Target, a LytR/AlgR family response regulator transcription factor from Phocaeicola coprophilus (possibly a single domain of it): MPSGSVEVPSASPVFTEESITLKVGYKSTNVKLKDILYIESMDNYVRIYLPERQCIMSQTSMKNIQELLPEGKFTRVHKSFLVPVHRIASHTSKEITLYGGIRIPVGRSYSKELKIILPEV

Starting minibinder: DEDKYFYALQEMQNVLKKLGKEGNEDFKEALNEINEIIQKARSIKELMEKIMEYFEKVEKVVKKNKGADKELLKKLYEVMEEMRKEYKKYLNQ

In silico complex, binder last:
């Protein structure tokens, strides 16, 4: 008998936590959380910014998007912007800078919450 | 309809990405311009208008690069035609 059936596939330990499913047009698209640079609302859509300057459009609200995302991994910094916490390189009360130099405004009503989430900066 | 338009736009992005990965700088540039339009548009109307204006340049890129993957080029034409059809409907509503 082989002393380790190490060939048993490990089918599913955390893969669903690494992605969300979004509506793009009339169909669903899977988006990996690690690939999301930031999220911006426009009209009744959100723009999901991805690496390589890719951007997808989903017809949903910022509230719905926030409910799909894991707790503590994304923070809303503006009525129109939702960002992954791990991509924030620096911040002030008026602006955050993501790794890569992207600058995103902080809404007046969001600056208190941002200081709580990012107290060391 | 906007739903069909935006699904086809995502398909167009995917096809251009695959064509660009074959080392073709023209398709990489086309994808970058499409993505820039999506990022800069301030309304759905502006987004559609700017994308449709860019289609003439995409067609020129395809004609210059007829040696690219034929199945991908066929898909590109199919998604562009779907987007034209849905844009005309959008304009006439």

The site is mostly made of target strands, which carry V24, K27, T29, L37, Y38, E40, M42, Y45, R47, Y49, L50, Q54, C55, I56, M57 and Q59. Target loops add G25, Y26, D43, E52 and R53. All structures and binding effects here are model predictions, and experiments might show otherwise. The starting design, which is the first lead, cannot be placed reliably on the target.

## Candidate 1: I38V

Binder I38, in helix 2, has no established contacts. No effect on affinity is expected from I38V. Valine is only one carbon smaller, and the binder's position remains uncertain, so the swap is dropped.

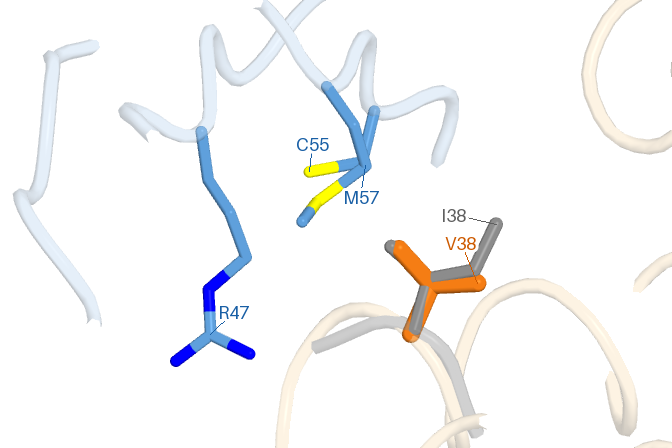
I38V beside target R47, C55 and M57, with the old side chain gray, the new one orange and target residues blue. Each close-up shows one of several predicted models, with close polar atoms joined by dashes; only those that persist from model to model count as bonds in the text.

## Candidate 2: Q10A

Binder Q10, in helix 1, likewise has no known partner. Swap in alanine and the binder is predicted to bind much like the current lead. A10 just grazes target V24, probably too little contact to matter, and Q10 stays.

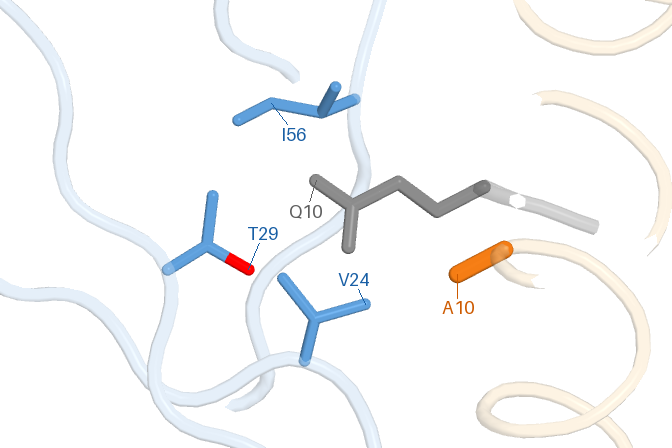
Q10A with target V24, T29 and I56.

## Candidate 3: N14H

Binder N14 lies a turn further along helix 1, also without defined contacts. Next to the current lead, the N14H variant is modelled to bind about equally well. The histidine finds no lasting partner on the target and is not kept.

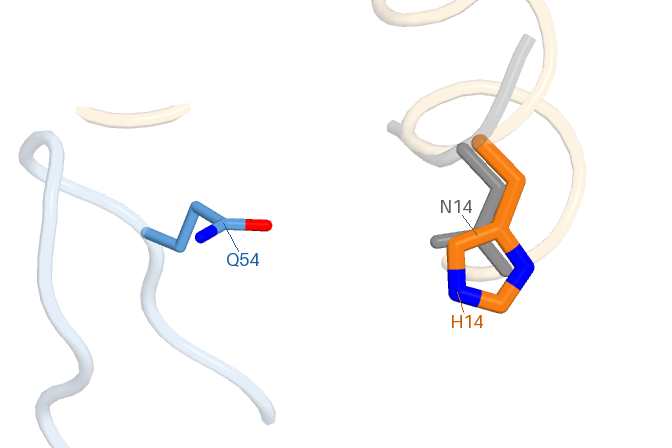
N14H with target Q54.

## Candidate 4: L47N

Binder L47 sits in helix 3, with its contacts unresolved. The predicted effect of L47N on affinity is detrimental. No reliable complex emerges to explain this, though asparagine is both more polar than leucine and a poorer helix former. L47 stays.

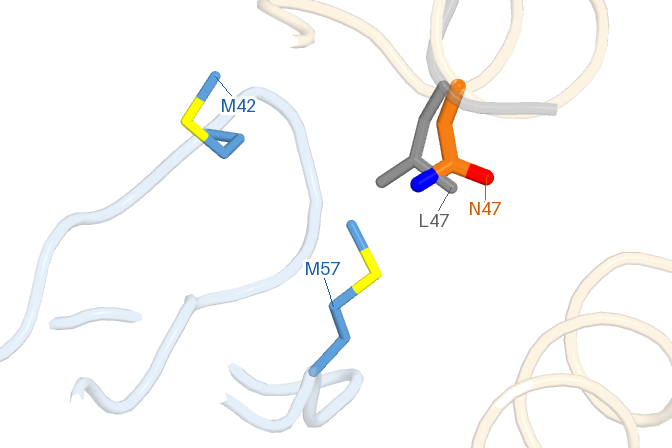
L47N with target M42 and M57.

## Candidate 5: F6Y

Binder F6, in helix 1, has no assigned contacts either. Swap in tyrosine and the result is a weaker predicted binder. Its placement is still uncertain, so it is unclear why the added hydroxyl hurts. F6 stays.

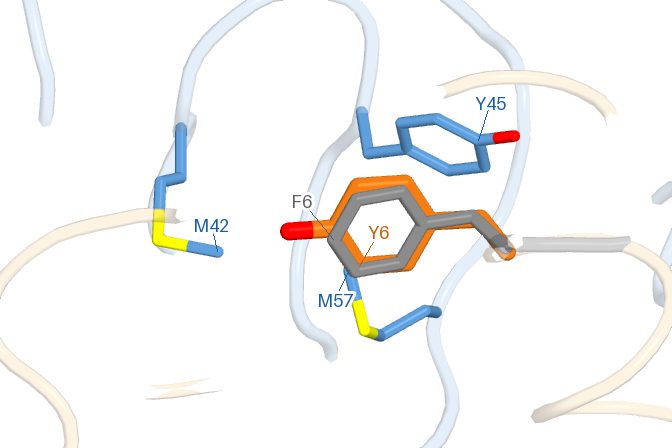
F6Y with target M42, Y45 and M57, the old binder laid onto the new pose.

## Candidate 6: Y7E

Binder Y7 is the next residue in helix 1, again with no established partner. Compared with the current lead, the Y7E variant is predicted to bind far better. The binder now takes a defined position, with E7 hydrogen-bonding to the backbone of target Y26 and resting against target K27. A carboxylate plausibly suits this spot because it can accept a backbone hydrogen bond near a positive lysine. This candidate becomes the lead.

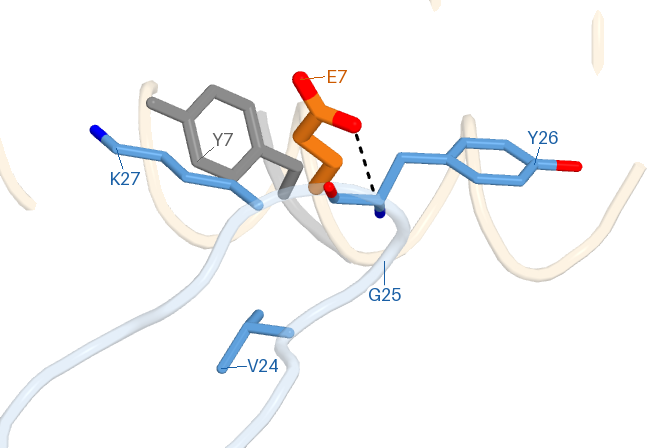
Y7E with target V24, G25, Y26 and K27.

## Candidate 7: Q39E

Binder Q39, in helix 2, lies against target Y49 and C55. Its backbone hydrogen-bonds to target R47 and Y49, and it also bonds to the backbone of target R53. The computed effect of Q39E on affinity is strongly detrimental.

E39 still touches target Y49 and forms a salt bridge with target R53, but the earlier hydrogen bonds disappear. Binder E36 loses its own bridge to that arginine, while binder E7 gains one with target K27. The new charge pairs apparently cannot replace the glutamine's network, and Q39 stays.

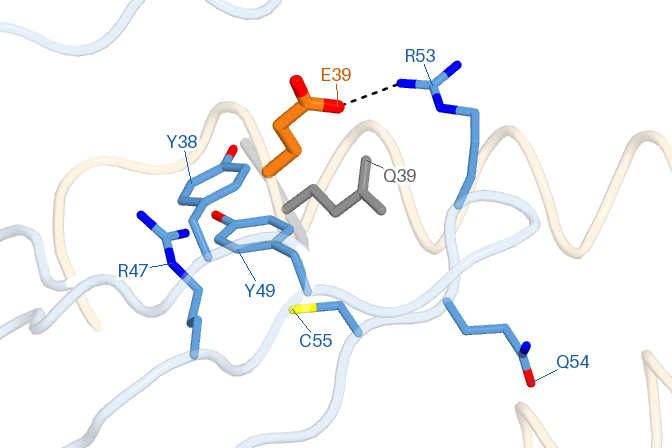
Q39E with target Y38, R47, Y49, R53 and C55.

## Candidate 8: F6L

In the current lead, binder F6 nestles against target Y45 and M57. Swap in leucine and the binder is expected to be weaker. L6 reaches the same partners, but binder Q39 loses its bond to target R47 and binder I44 lets go of target D43. The flat phenyl ring may seat the binder better, and it is retained.

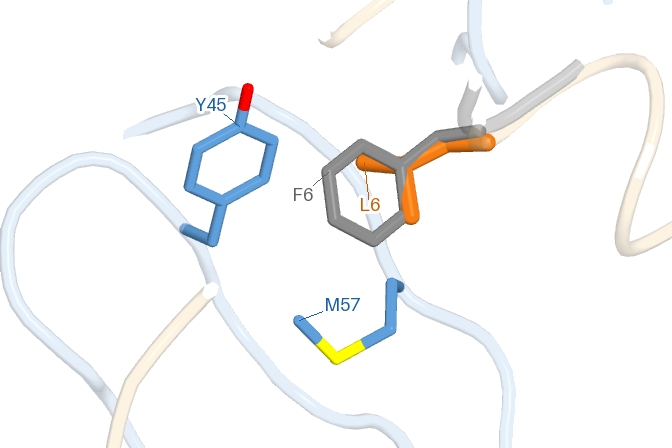
F6L with target Y45 and M57.

## Candidate 9: A41Y and R42Y

Both positions lie in the binder loop after helix 2. The A41 backbone hydrogen-bonds to target R47, while R42 only brushes target M42. Next to the current lead, the double variant is predicted to bind far worse.

Binder Y41 keeps the backbone bond, and binder Y42 hydrogen-bonds to target E40 and leans on target R47. Helix 1 gains contacts too, so the contacts do not explain the decline. Neither swap can be blamed alone, and both are dropped.

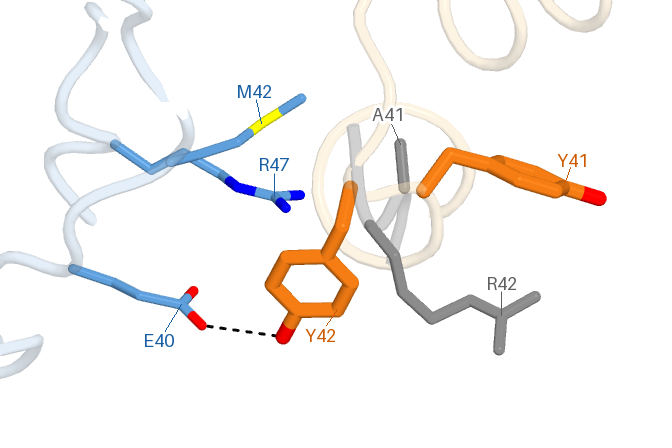
A41Y and R42Y with target E40, M42 and R47.

## Candidate 10: I38M and A41L

Binder I38 touches target C55 and M57, and both it and binder A41 bond to target R47 through their backbones. The modelled effect of this pair on affinity is detrimental.

Both backbone bonds survive, and binder R42 gains a salt bridge with target E40. However, neither M38 nor L47 of the binder now touches target M57. Poorer packing there may be the cost, though the two swaps cannot be separated. The lead is unchanged.

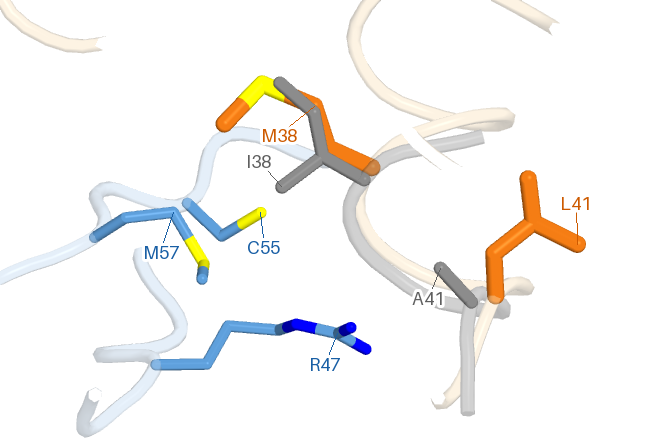
I38M and A41L with target R47, C55 and M57.

## Candidate 11: A41R and R42M

Binder A41 supplies a backbone bond to target R47, and binder R42 a faint contact with target M42. Swap in arginine and methionine, respectively, and the binder is predicted to be much weaker. It no longer settles reliably on the target. A bulky positive residue near target R47 could be responsible, but the cause is not isolated. Both swaps are discarded.

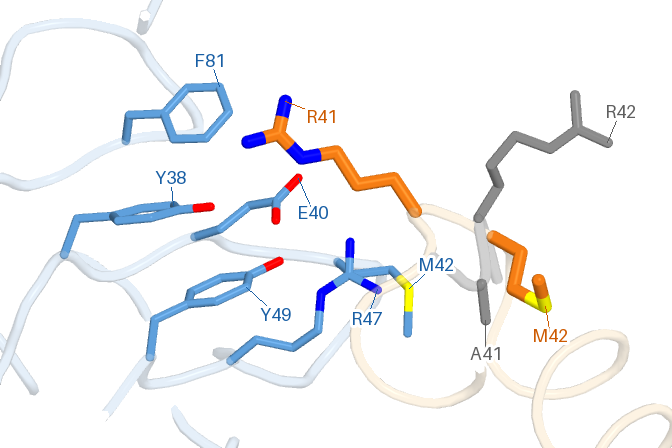
A41R and R42M with target E40, M42 and R47, the variant laid onto the earlier design's pose.

## Candidate 12: D3P and I38M

Binder D3, in the first turn of helix 1, rests against target G25 and Y26. Binder I38 touches target C55 and M57, with a backbone bond to target R47. Against the current lead, this variant is computed to bind better.

Binder P3 meets the same loop residues, while binder M38 keeps target C55 and R47 but loses M57. Proline is well tolerated at the start of a helix and may stiffen it, although neither swap earns the credit alone. Both enter the new lead.

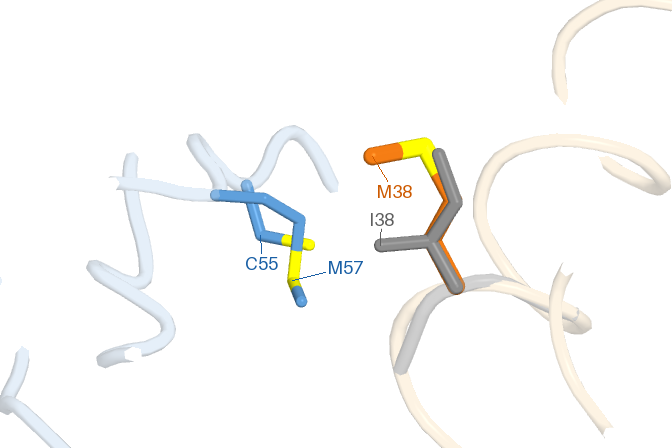
I38M with target C55 and M57.

## Candidate 13: I44Q

Binder I44, in helix 3, fits against target M42, D43 and Y45, and its backbone hydrogen-bonds to that aspartate. The expected effect of I44Q on affinity is strongly detrimental.

Q44 keeps the backbone bond and the tyrosine contact but no longer packs with target M42 or D43. Binder E2 also loses its bond to target Y45, while binder Q13 gains one to the target C55 backbone. The patch seems to need a nonpolar side chain, and I44 stays.

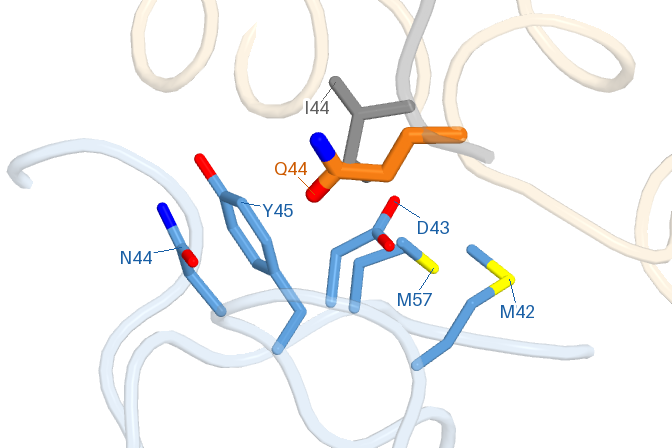
I44Q with target M42, D43 and Y45.

## Candidate 14: N35Y

Binder N35, in helix 2, touches only target R53. Swap in tyrosine and the result is a stronger predicted binder.

The ring spans target Y49, R53, Q54 and C55, and binder Q13 gains hydrogen bonds to target Q54 and C55. The broader packing probably outweighs the bonds lost from binder Q10 to target T29 and from binder Q39 to target R47 and R53. This candidate takes over as the lead.

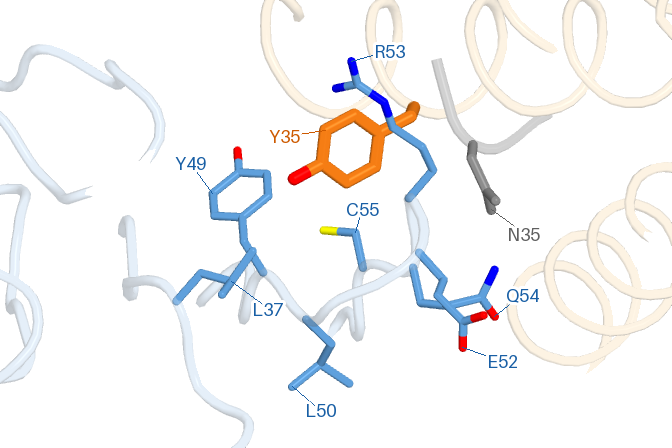
N35Y with target Y49, R53, Q54 and C55.

## Candidate 15: F6W and K17D

In helix 1, binder F6 contacts target Y45 and M57. Binder K17 lies along target E52 and Q54, forming a salt bridge with the glutamate. Next to the current lead, this variant is predicted to bind far worse.

Binder W6 keeps its partners and hydrogen-bonds to target Y45, but binder D17 holds no lasting contact. Binder D1 and E2 also lose their bonds to target Y26 and Y45. Either charge reversal near target E52 or crowding by tryptophan could contribute. Neither swap is kept.

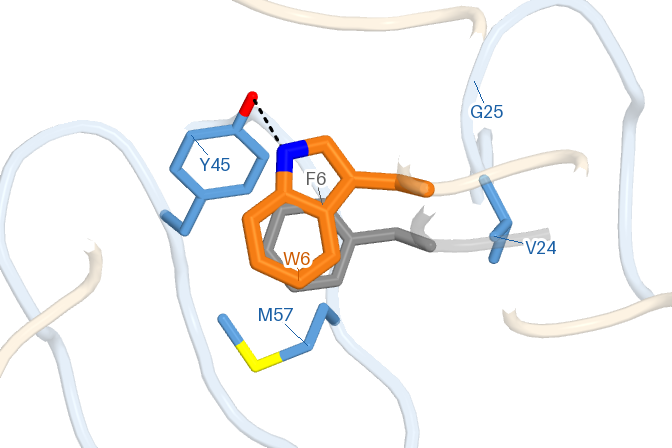
F6W with target V24, G25, Y45 and M57.

## Candidate 16: K17A and Q39L

Binder K17 pairs with target E52 and touches target Q54. Binder Q39 now hydrogen-bonds to target Y38 and rests against target Y49. The modelled effect of these swaps on affinity is strongly detrimental.

Binder A17 scarcely reaches target Q54, and binder L39 retains only the Y49 contact. Removing a salt bridge and a hydrogen bond together probably explains the drop, in unknown proportions. The lead stands.

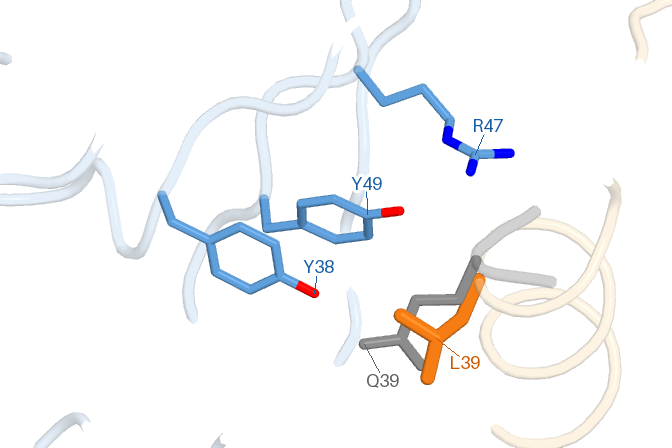
Q39L with target Y38, R47 and Y49.

## Candidate 17: K21H and Y35W

Binder K21, in helix 1, forms another salt bridge with target E52, and binder Y35 covers target Y49, R53, Q54 and C55. Swap in histidine and tryptophan, respectively, and the binder is expected to bind about like the current lead.

Binder H21 hydrogen-bonds to target E52, and binder W35 covers the same patch as tyrosine. Each may be an adequate substitute, though opposing effects could also cancel. Neither is carried forward.

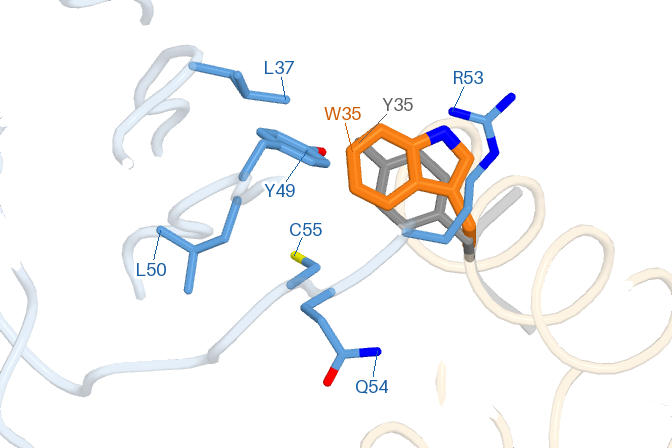
Y35W with target Y49, R53, Q54 and C55.

## Candidate 18: P3I

Binder P3 sits against target G25 and Y26. Compared with the current lead, the P3I variant is predicted to bind far worse.

Isoleucine touches the same residues, yet binder D1 stops packing against target Y26, and distant binder Q13 loses its bonds to target Q54 and C55. This suggests that proline helps position helix 1 in a way that nonpolar bulk cannot. P3 stays.

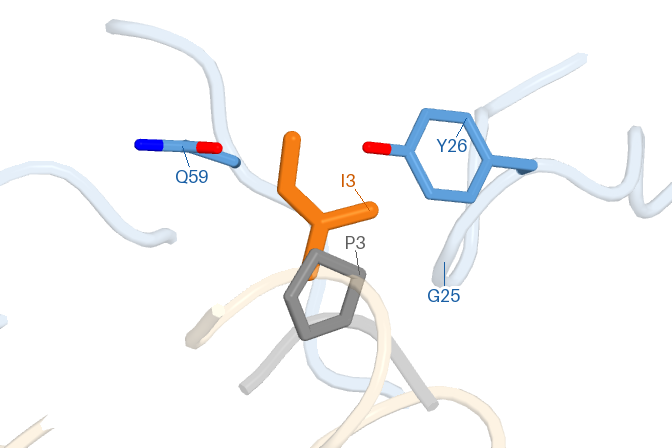
P3I with target G25, Y26 and Q59.

## Candidate 19: M38Y

Binder M38 now touches target C55 and M57, with its backbone bonded to target R47. The computed effect of M38Y on affinity is detrimental.

The tyrosine preserves these contacts. Binder R42 gains a salt bridge with target E40 but comes close to the like charge of target R47. That repulsion, or an awkward fit of the rigid ring, may account for the decline. M38 stays.

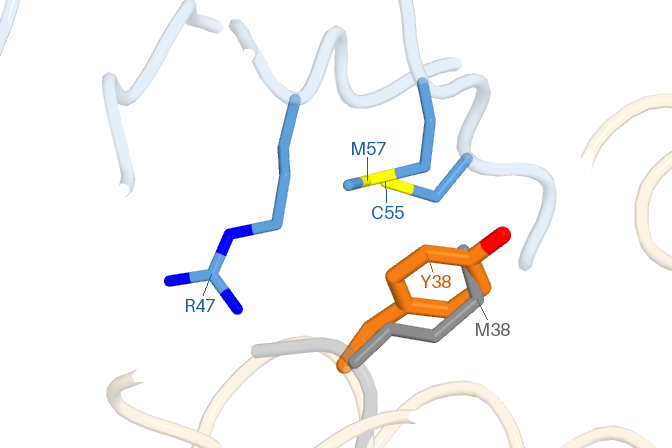
M38Y with target R47, C55 and M57.

## What the target wants

The best design overall is candidate 14, which carries D3P, Y7E, N35Y and I38M. It is predicted to bind far better than the starting design, with a confidently modelled interface.

Final sequence: DEPKYFEALQEMQNVLKKLGKEGNEDFKEALNEIYEIMQKARSIKELMEKIMEYFEKVEKVVKKNKGADKELLKKLYEVMEEMRKEYKKYLNQ

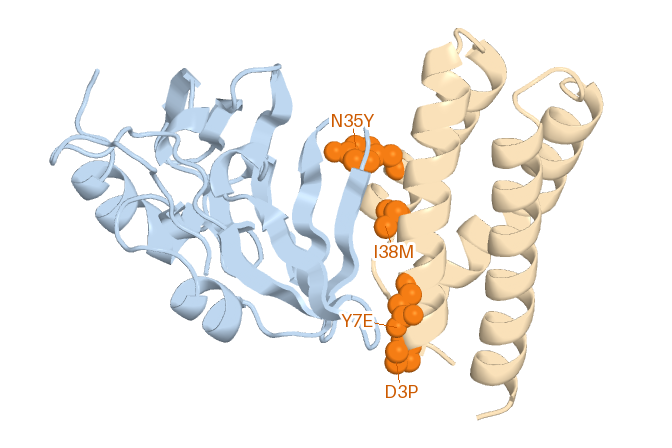
The final complex, with the target pale blue, the binder pale orange and side chains that differ from the start as orange spheres.

In binder helix 1, the predictions favor proline at 3 and glutamate at 7 against the target's G25 to K27 stretch, with phenylalanine at 6 against target Y45 and M57. Lysines at 17 and 21 complement target E52, although the evidence for both comes from paired swaps and histidine may serve at 21.

In helix 2, they favor a large aromatic at 35 over target Y49 and R53 to C55, an aliphatic side chain such as methionine at 38, and glutamine at 39 for hydrogen bonding. In helix 3, nonpolar I44 and L47 cover target M42, Y45 and M57.

The predictions disfavor isoleucine at binder position 3, tyrosine or leucine at 6, tyrosine at 38, glutamate at 39, and polar amides at 44 or 47. Binder A41 is best left small, since every variant that enlarges it fares worse in the model, though always alongside another swap.